# Substitutions in a minibinder against an Rrf2 family transcriptional regulator

The target is an Rrf2 family transcriptional regulator from Planctomycetota, or possibly one domain of it: MLSTTSEYALRIMIALTEAGGDSMTTEQIGNFTNVPVDYAGKVLQWLGRAQLVRGRRGRGGGFKLSCDPNATSLLDIVNVIDPLQRITSCPLERDQHKDKLCALHRRIDEVIAQLEDSLRSMTLTSVVEEGDGEPSLCQPSNNGGESQPGVSNREVARQPAAGPSQPQ

The starting design is a 71-residue minibinder with three helices: MILADILLDFMRRHPDDPKVAEEAAEIMRQWFLKRLRRNRRLGLGPEEAERDYREFLRRRREVLEENRRRS

Backbone model:
């Protein structure tokens, strides 16, 4: 459902939220988010057209949020980049010999709706603050493990769509 | 990709129905074409969309082989 571009846009917006109002260059964003820098630049331009980020030229330039992260949902970002498309009716106005195919389309639409509701309920701030949650780190019923060293332990906005097994 | 996972899971649940596998491929093809148009509009190349589509087709082939072995 989420395209790679939508996932990258979410990573970029979360990184800028973590920056707390500081700007980041396109290179800093790409390195921080593991998004190719040229790709990040084009996504940032699109986010800028939607007034979600603001760019500044010149020395000390870069990008920062121009939206309120407490009021901006993950769904708002996805709708700017690649809106999820609902399947509101079966396109095969058919009799019962294709009931299975209509059930597939209905199932897909139910999953799309659930994804929309989940993304709508999460704000940029809420995603960043959930990363501050308690790390029951390595053992399944035990606490006191060690945290992964990554840049962030936030997995909520990072779907395993584009390279979840990348060795980073 | 979530859409690919849904389609492949539905194919596994209906191993004896070739129309399910055909519809899964058609749904993914339509989404791929739509992503190509969006990527072009945004000035992005087709590479990641093509990679996702190719990966789906490979996984679909694997599911069909699994279904054949189990039936």
């Amino acid at each position: 459902m989420l395209s790679t571009t939508s996932e990258y846009a979410l990573r970029i917006m979360i990184a800028l939220t973590e920056a707390g109002g500081d700007s980041m260059t396109t290179e800093q964003i790409g390195n921080f988010t593991n998004v190719p820098v040229d790709y990040a630049g084009k996504v940032l331009q699109w986010l800028g057209r939607a007034q979600l980020v603001r760019g500044r030229r010149g020395r000390g330039g870069g990008f920062k949020l121009s939206c309120d992260p407490n009021a901006t949902s993950l769904l708002d970002i996805v709708n700017v980049i690649d809106p999820l498309q609902r399947i509101t009716s079966c396109p095969l106005e058919r009799d019962q010999h294709k009931d299975k195919l209509c059930a597939l389309h209905r199932r897909i639409d139910e999953v799309i709706a659930q994804l929309e509701d989940s993304l709508r309920s999460m704000t940029l701030t809420s995603v960043v603050e959930e990363g501050d949650g308690e790390p029951s780190l390595c053992q399944p019923s035990n606490n006191g493990g060690e945290s992964q060293p990554g840049v962030s332990n936030r997995e909520v906005a990072r779907q395993p769509a584009a390279g979840p097994s990348q060795p980073q | 990709m979530i859409l690919a996972d849904i389609l492949l899971d539905f194919m596994r649940r209906h191993p004896d129905d070739p129309k399910v596998a055909e519809e899964a491929a058609e749904i993914m093809r339509q989404w791929f074409l739509k992503r190509l148009r969006r990527n072009r509009r945004l000035g992005l190349g087709p590479e990641e969309a093509e990679r996702d589509y190719r990966e789906f087709l490979r996984r679909r082939r694997e599911v069909l082989e699994e279904n054949r072995r189990r039936s």

The modelled site on the target draws on four stretches of its chain. These are the N-terminus from M1 to Y8, a helix bearing Y39, K42, V43 and W46, the segment from V80 to Q85, and a loop and helix running from L92 to V111. Every structure and every effect on binding described here is computed rather than measured. Each design is made from the running best and compared with it.

## Binder helices 1 and 2

The first design, E23V/G43D, is predicted to leave the binder's hold on the target looser than that of the starting design. It removes a charge from binder helix 2 and replaces a flexible glycine with aspartate in the following loop. Neither this variant nor the start can be placed reliably on the target, so contacts cannot explain the result.

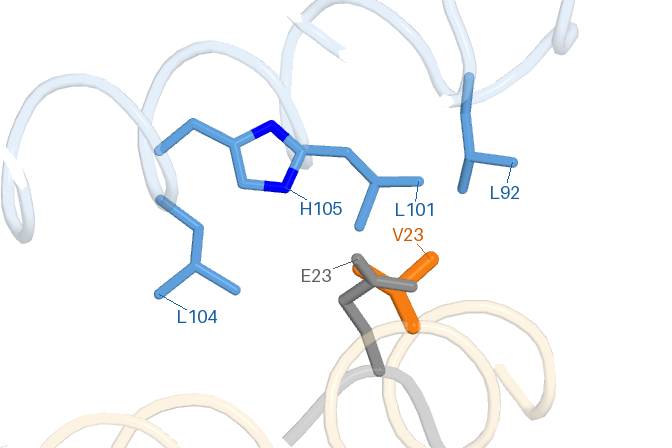
Binder substitution E23V is shown with target L92, L101, L104 and H105, with the old side chain in gray, the new one in orange and target residues in blue. Here and below, any dashes link polar atoms that lie close in one sampled model; only those that persist from model to model count as bonds in the text.

The I6V/N39H variant may well bind about as tightly as the running best, according to the prediction. It shortens a hydrophobic side chain in binder helix 1 and exchanges an amide for an imidazole in helix 2. The binder's position remains uncertain, so the tie says little about what either residue would need in a settled interface. The pair is not kept.

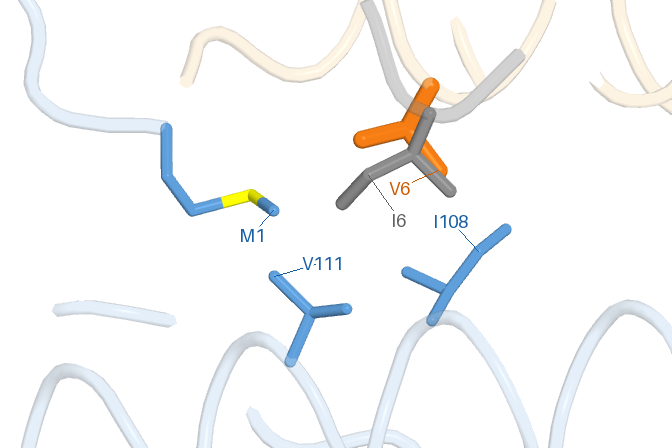
Binder substitution I6V is shown with target M1, I108 and V111.

The F10I variant seems, as modelled, to bind less strongly than the running best. An aromatic ring in binder helix 1 gives way to a smaller, β-branched side chain. A loss of packing surface is a plausible cause, but there is no dependable model of either complex to support it.

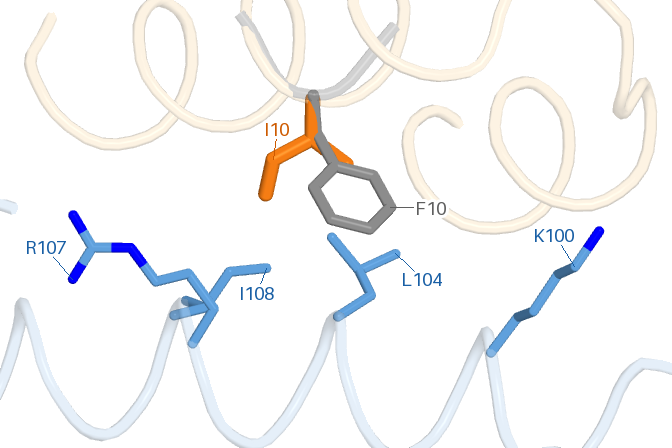
Binder substitution F10I is shown with target K100, L104, R107 and I108.

Predicted binding after I2V is about the same. The substitution trims one carbon from a side chain at the beginning of binder helix 1, and the binder still has no well-defined place on the target. The starting design remains the running best.

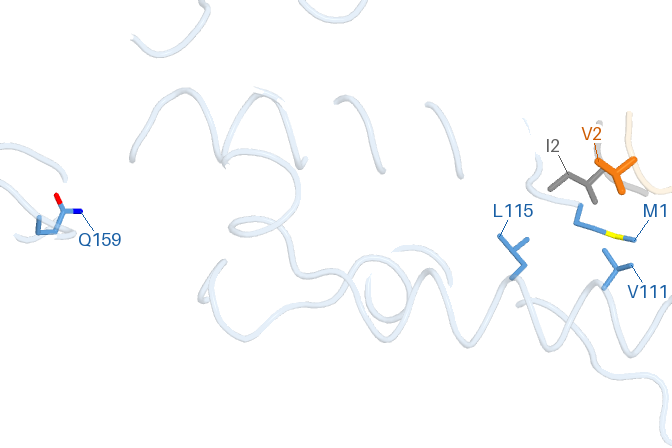
Binder substitution I2V is shown with target M1, V111, L115 and Q159.

## Binder helix 3 and the ends of helix 2

As a result of E48I, predicted affinity toward the target is gained. The binder now takes up a defined position, with I48 in helix 3 resting against target T4, Y8 and Y39. Tyrosine rings and a threonine methyl group offer a largely nonpolar surface, which probably suits isoleucine better than a carboxylate that is costly to remove from water. This design becomes the running best.

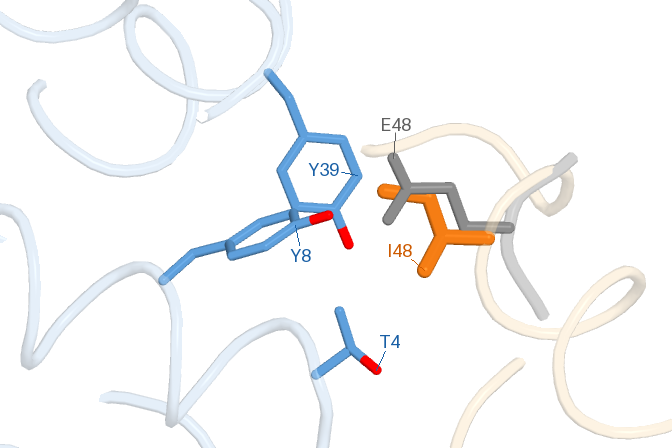
Binder substitution E48I is shown with target T4, Y8 and Y39.

D52W leaves the computed hold on the target far looser than that of the running best. Binder D52, one helical turn from I48, forms a hydrogen bond with target T4. With tryptophan there, the binder can no longer be placed with confidence. The likely reading is that a small hydrogen-bond acceptor fits beside the threonine hydroxyl, whereas a bulky indole cannot take over that role.

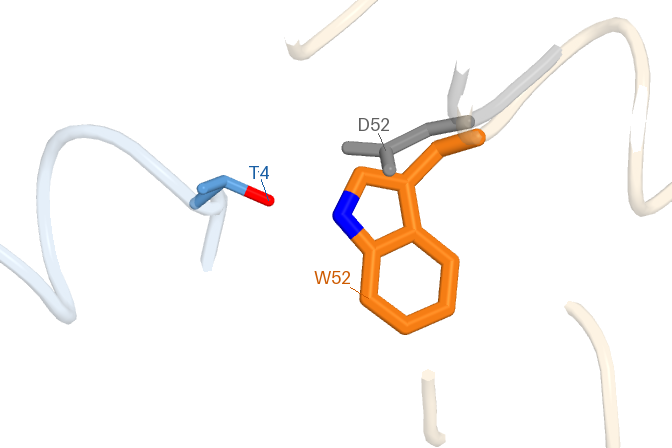
Binder substitution D52W is shown with target T4, with the variant laid onto the earlier design's pose.

The K19E/L42M variant is expected to bind far more tightly than the running best. At one end of helix 2, binder K19 lies against target H97, and E19 keeps that contact while adding a hydrogen bond to the histidine. At the other end, binder L42 meets target W46, whereas M42 also reaches target T5 and I81. A carboxylate is a good partner for an imidazole NH, and the longer, flexible methionine can fill space beyond the reach of leucine. Either change could account for the gain, and both are carried forward.

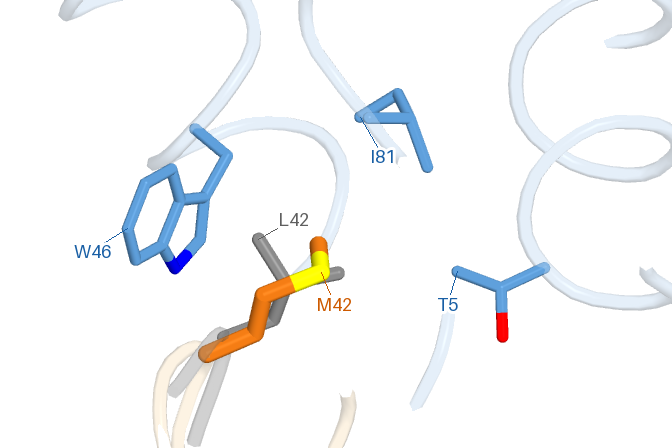
Binder substitution L42M is shown with target T5, W46 and I81.

It seems from the prediction that R51D/D52L binds far less strongly than the running best. Binder R51 only grazes target T4 and Y8, while binder D52 supplies the hydrogen bond to target T4. After the substitutions, the complex has no reliable arrangement. The result agrees with D52W in suggesting that a hydrophobic residue is a poor replacement for this aspartate, although the charge reversal at binder position 51 may also contribute.

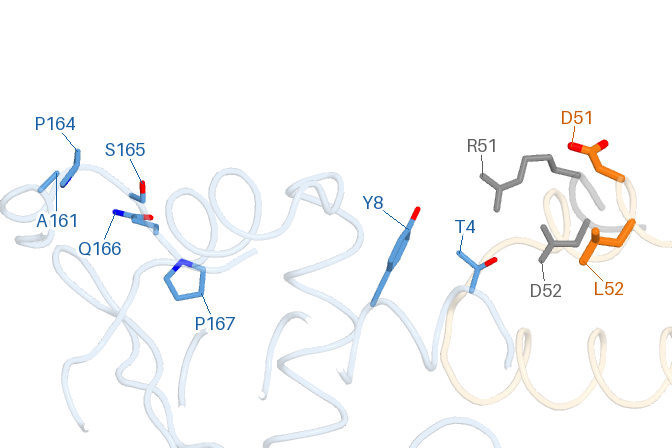
Binder substitutions R51D/D52L are shown with target T4 and Y8 and several target residues from A161 to P167.

## Binder helix 2 and the preceding loop

Modelled binding after N39L/M42S is much weaker. Binder N39 forms a hydrogen bond with target T5, which leucine cannot reproduce, and L39 makes only glancing contact with target T5 and Y39. Binder S42 still meets target W46 and forms a backbone hydrogen bond with target R49, but it lacks the methionine's contacts with target T5 and I81. The binder also shifts, so that its I27 no longer packs against target I108, nor its R35 against target D82. The lost hydrogen bond, the shorter side chain or both may be responsible.

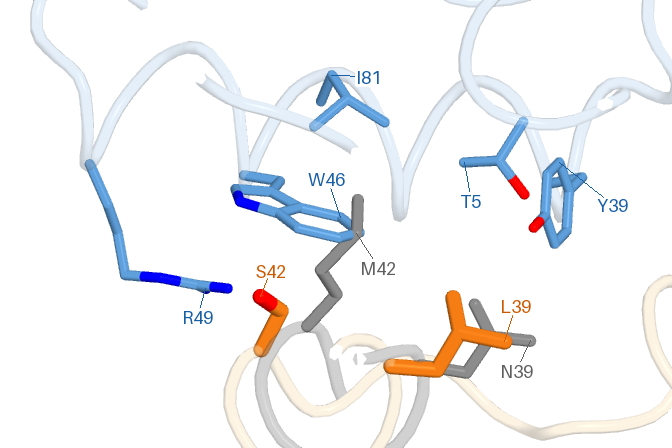
Binder substitutions N39L/M42S are shown with target T5, Y39, W46, R49 and I81.

With R35Q, computed affinity toward the target rises. Binder R35 lies against target D82 in a salt bridge, which Q35 replaces with a hydrogen bond. Its neighbors rearrange as well. Binder K34 gains a salt bridge with target D82, and binder R38 trades its packing on that residue and its bonds to the backbone of target V80 and I81 for hydrogen bonds to target S3 and T5. A neutral amide may relieve crowding of positive charge around the aspartate while still offering it a donor. R35Q joins the running best.

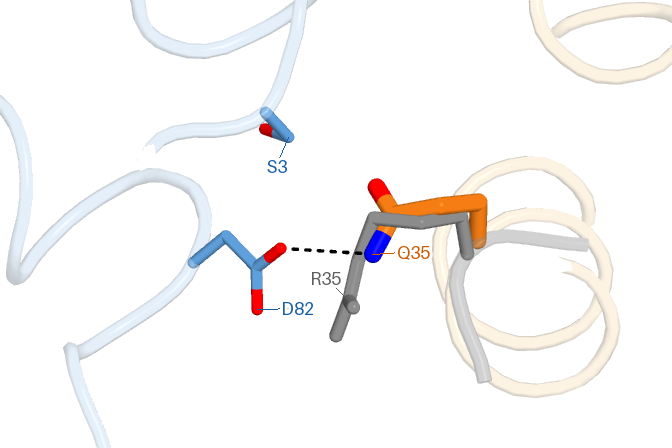
Binder substitution R35Q is shown with target S3 and D82.

D17E leaves the predicted hold on the target about as it was. Both acids form a salt bridge from this binder loop to target K100. The longer glutamate also packs against the lysine, and binder F10 gains a contact with target A103, with no evident benefit. The charge pairing appears to tolerate either length, and D17 is retained.

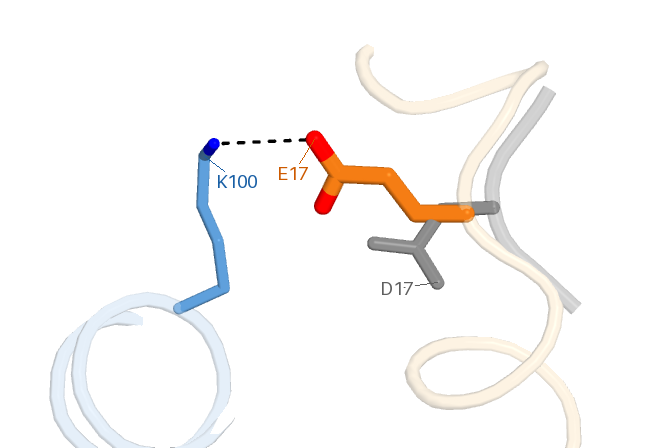
Binder substitution D17E is shown with target K100.

The R41L/A49P variant is predicted to bind more tightly than the running best. Binder R41 hardly reaches target W46, whereas L41 sits against it, a reasonable match of an aliphatic side chain to an aromatic ring. In helix 3, binder A49 has no consistent target contact, and P49 just brushes target Y39. Binder N39 gains a hydrogen bond to that tyrosine, and binder R38 leaves target S3 and T5 to bond again with the I81 backbone and pack against D82. The effects of the two substitutions cannot be separated, and both are carried forward.

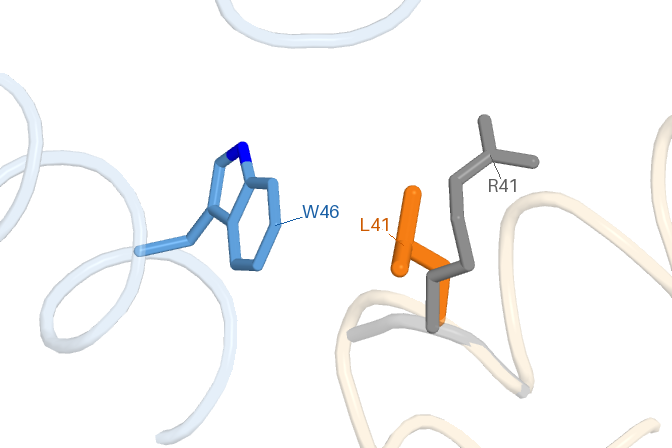
Binder substitution R41L is shown with target W46.

As modelled, the L41I variant seems to bind about as strongly as the running best. Binder I41 keeps only marginal contact with target W46, where leucine packs against it. Close packing at this position therefore appears dispensable, which cautions against crediting the previous gain to that contact alone. L41 stays in the running best.

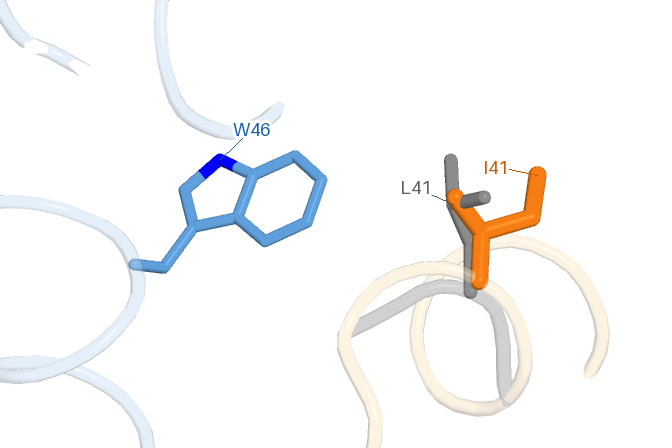
Binder substitution L41I is shown with target W46.

Binding after E23V/R38Y is computed to be far weaker. Binder V23 preserves the glutamate's packing against target L92 and L101 but loses its hydrogen bond to target H105. Binder Y38 bonds to the backbone of target I81 and D82 and still lies against D82, but it cannot form the arginine's salt bridge. A new salt bridge between binder E19 and target R94 does not make up the difference. The interactions of one or both of the replaced charged groups probably matter. E23V also appears in the first design, but never alone, so its share of the loss is unknown.

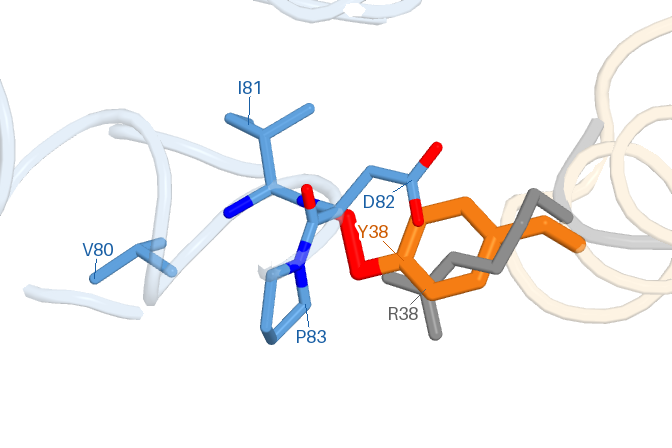
Binder substitution R38Y is shown with target V80, I81, D82 and P83.

## The binder's loops and helix 1

As a result of L44P, a great deal of predicted affinity is lost. Binder L44, in the loop between helices 2 and 3, nestles against target Y39, K42 and V43, and the proline variant has no well-defined binding position. Proline offers less hydrophobic reach and restricts the backbone, so it may both remove this packing and distort the loop.

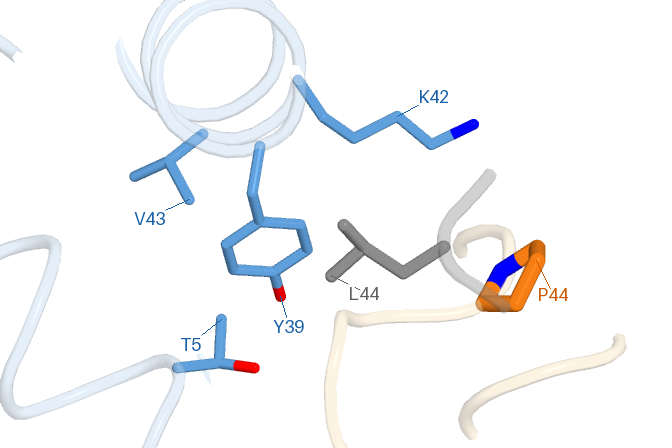
Binder substitution L44P is shown with target T5, Y39, K42 and V43.

L3I/D17L leaves the modelled hold on the target much looser than that of the running best. Binder I3 contacts target M1 and I108, as leucine does. Binder L17 rests against target H97 and K100 but gives up the salt bridge to the lysine. Elsewhere, binder I2 loses its packing with target M1, and binder I27 with target L104 and I108. New contacts from binder K34 to target P83 and Q85, and from binder Q35 to target S3, do not compensate. The tolerance of D17E is consistent with a need for negative charge at position 17, but β-branching at position 3 could also disturb the nearby packing.

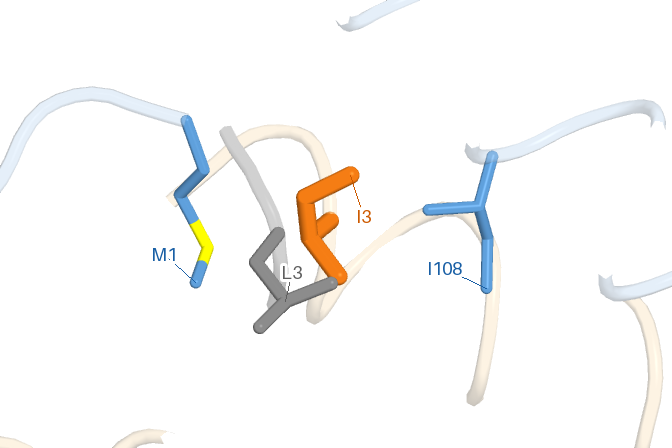
Binder substitution L3I is shown with target M1 and I108.

## The whole interface

The best design overall carries K19E/R35Q/R41L/L42M/E48I/A49P. It is predicted to bind far more strongly than the start, and its interface is modelled with confidence.

Its sequence is: MILADILLDFMRRHPDDPEVAEEAAEIMRQWFLKQLRRNRLMGLGPEIPERDYREFLRRRREVLEENRRRS

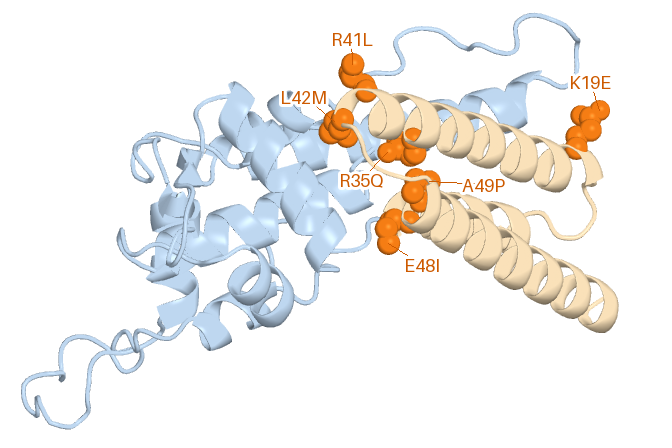
The whole final complex is shown with the target in pale blue, the binder in pale orange and the side chains that differ from the start as orange spheres.

## What this target wants from a binder

The predictions favor hydrophobic side chains against the target's aromatic residues Y8, Y39 and W46. The clearest evidence is for binder I48 and L44, each tested by a single substitution. Methionine at binder position 42 is favored as part of a pair with E19, and leucine at 41 as part of a pair with P49, although isoleucine serves about as well at 41. In the final model, binder L3, I6, L7, F10 and I27 cover a second nonpolar surface around target L104, I108 and V111, and binder W31 lies on the target's N-terminus, but most of these are not tested individually.

Around this packing, the predictions favor matched polar groups. These are aspartate at binder position 52 for target T4, either acid at 17 for target K100, and neutral glutamine at 35 alongside binder K34 and R38 for target D82. Support for R38 itself, and for binder E19 and E23 facing target H97 and H105, comes only from paired substitutions.

The predictions argue against glutamate at binder position 48, proline at 44, tryptophan at 52 and, in the starting background, isoleucine at 10. With less certainty about the individual cause, they also disfavor shrinking binder M42 to serine and replacing binder D17, E23, R38, N39 or D52 with more hydrophobic residues, even where the replacement still packs against the target.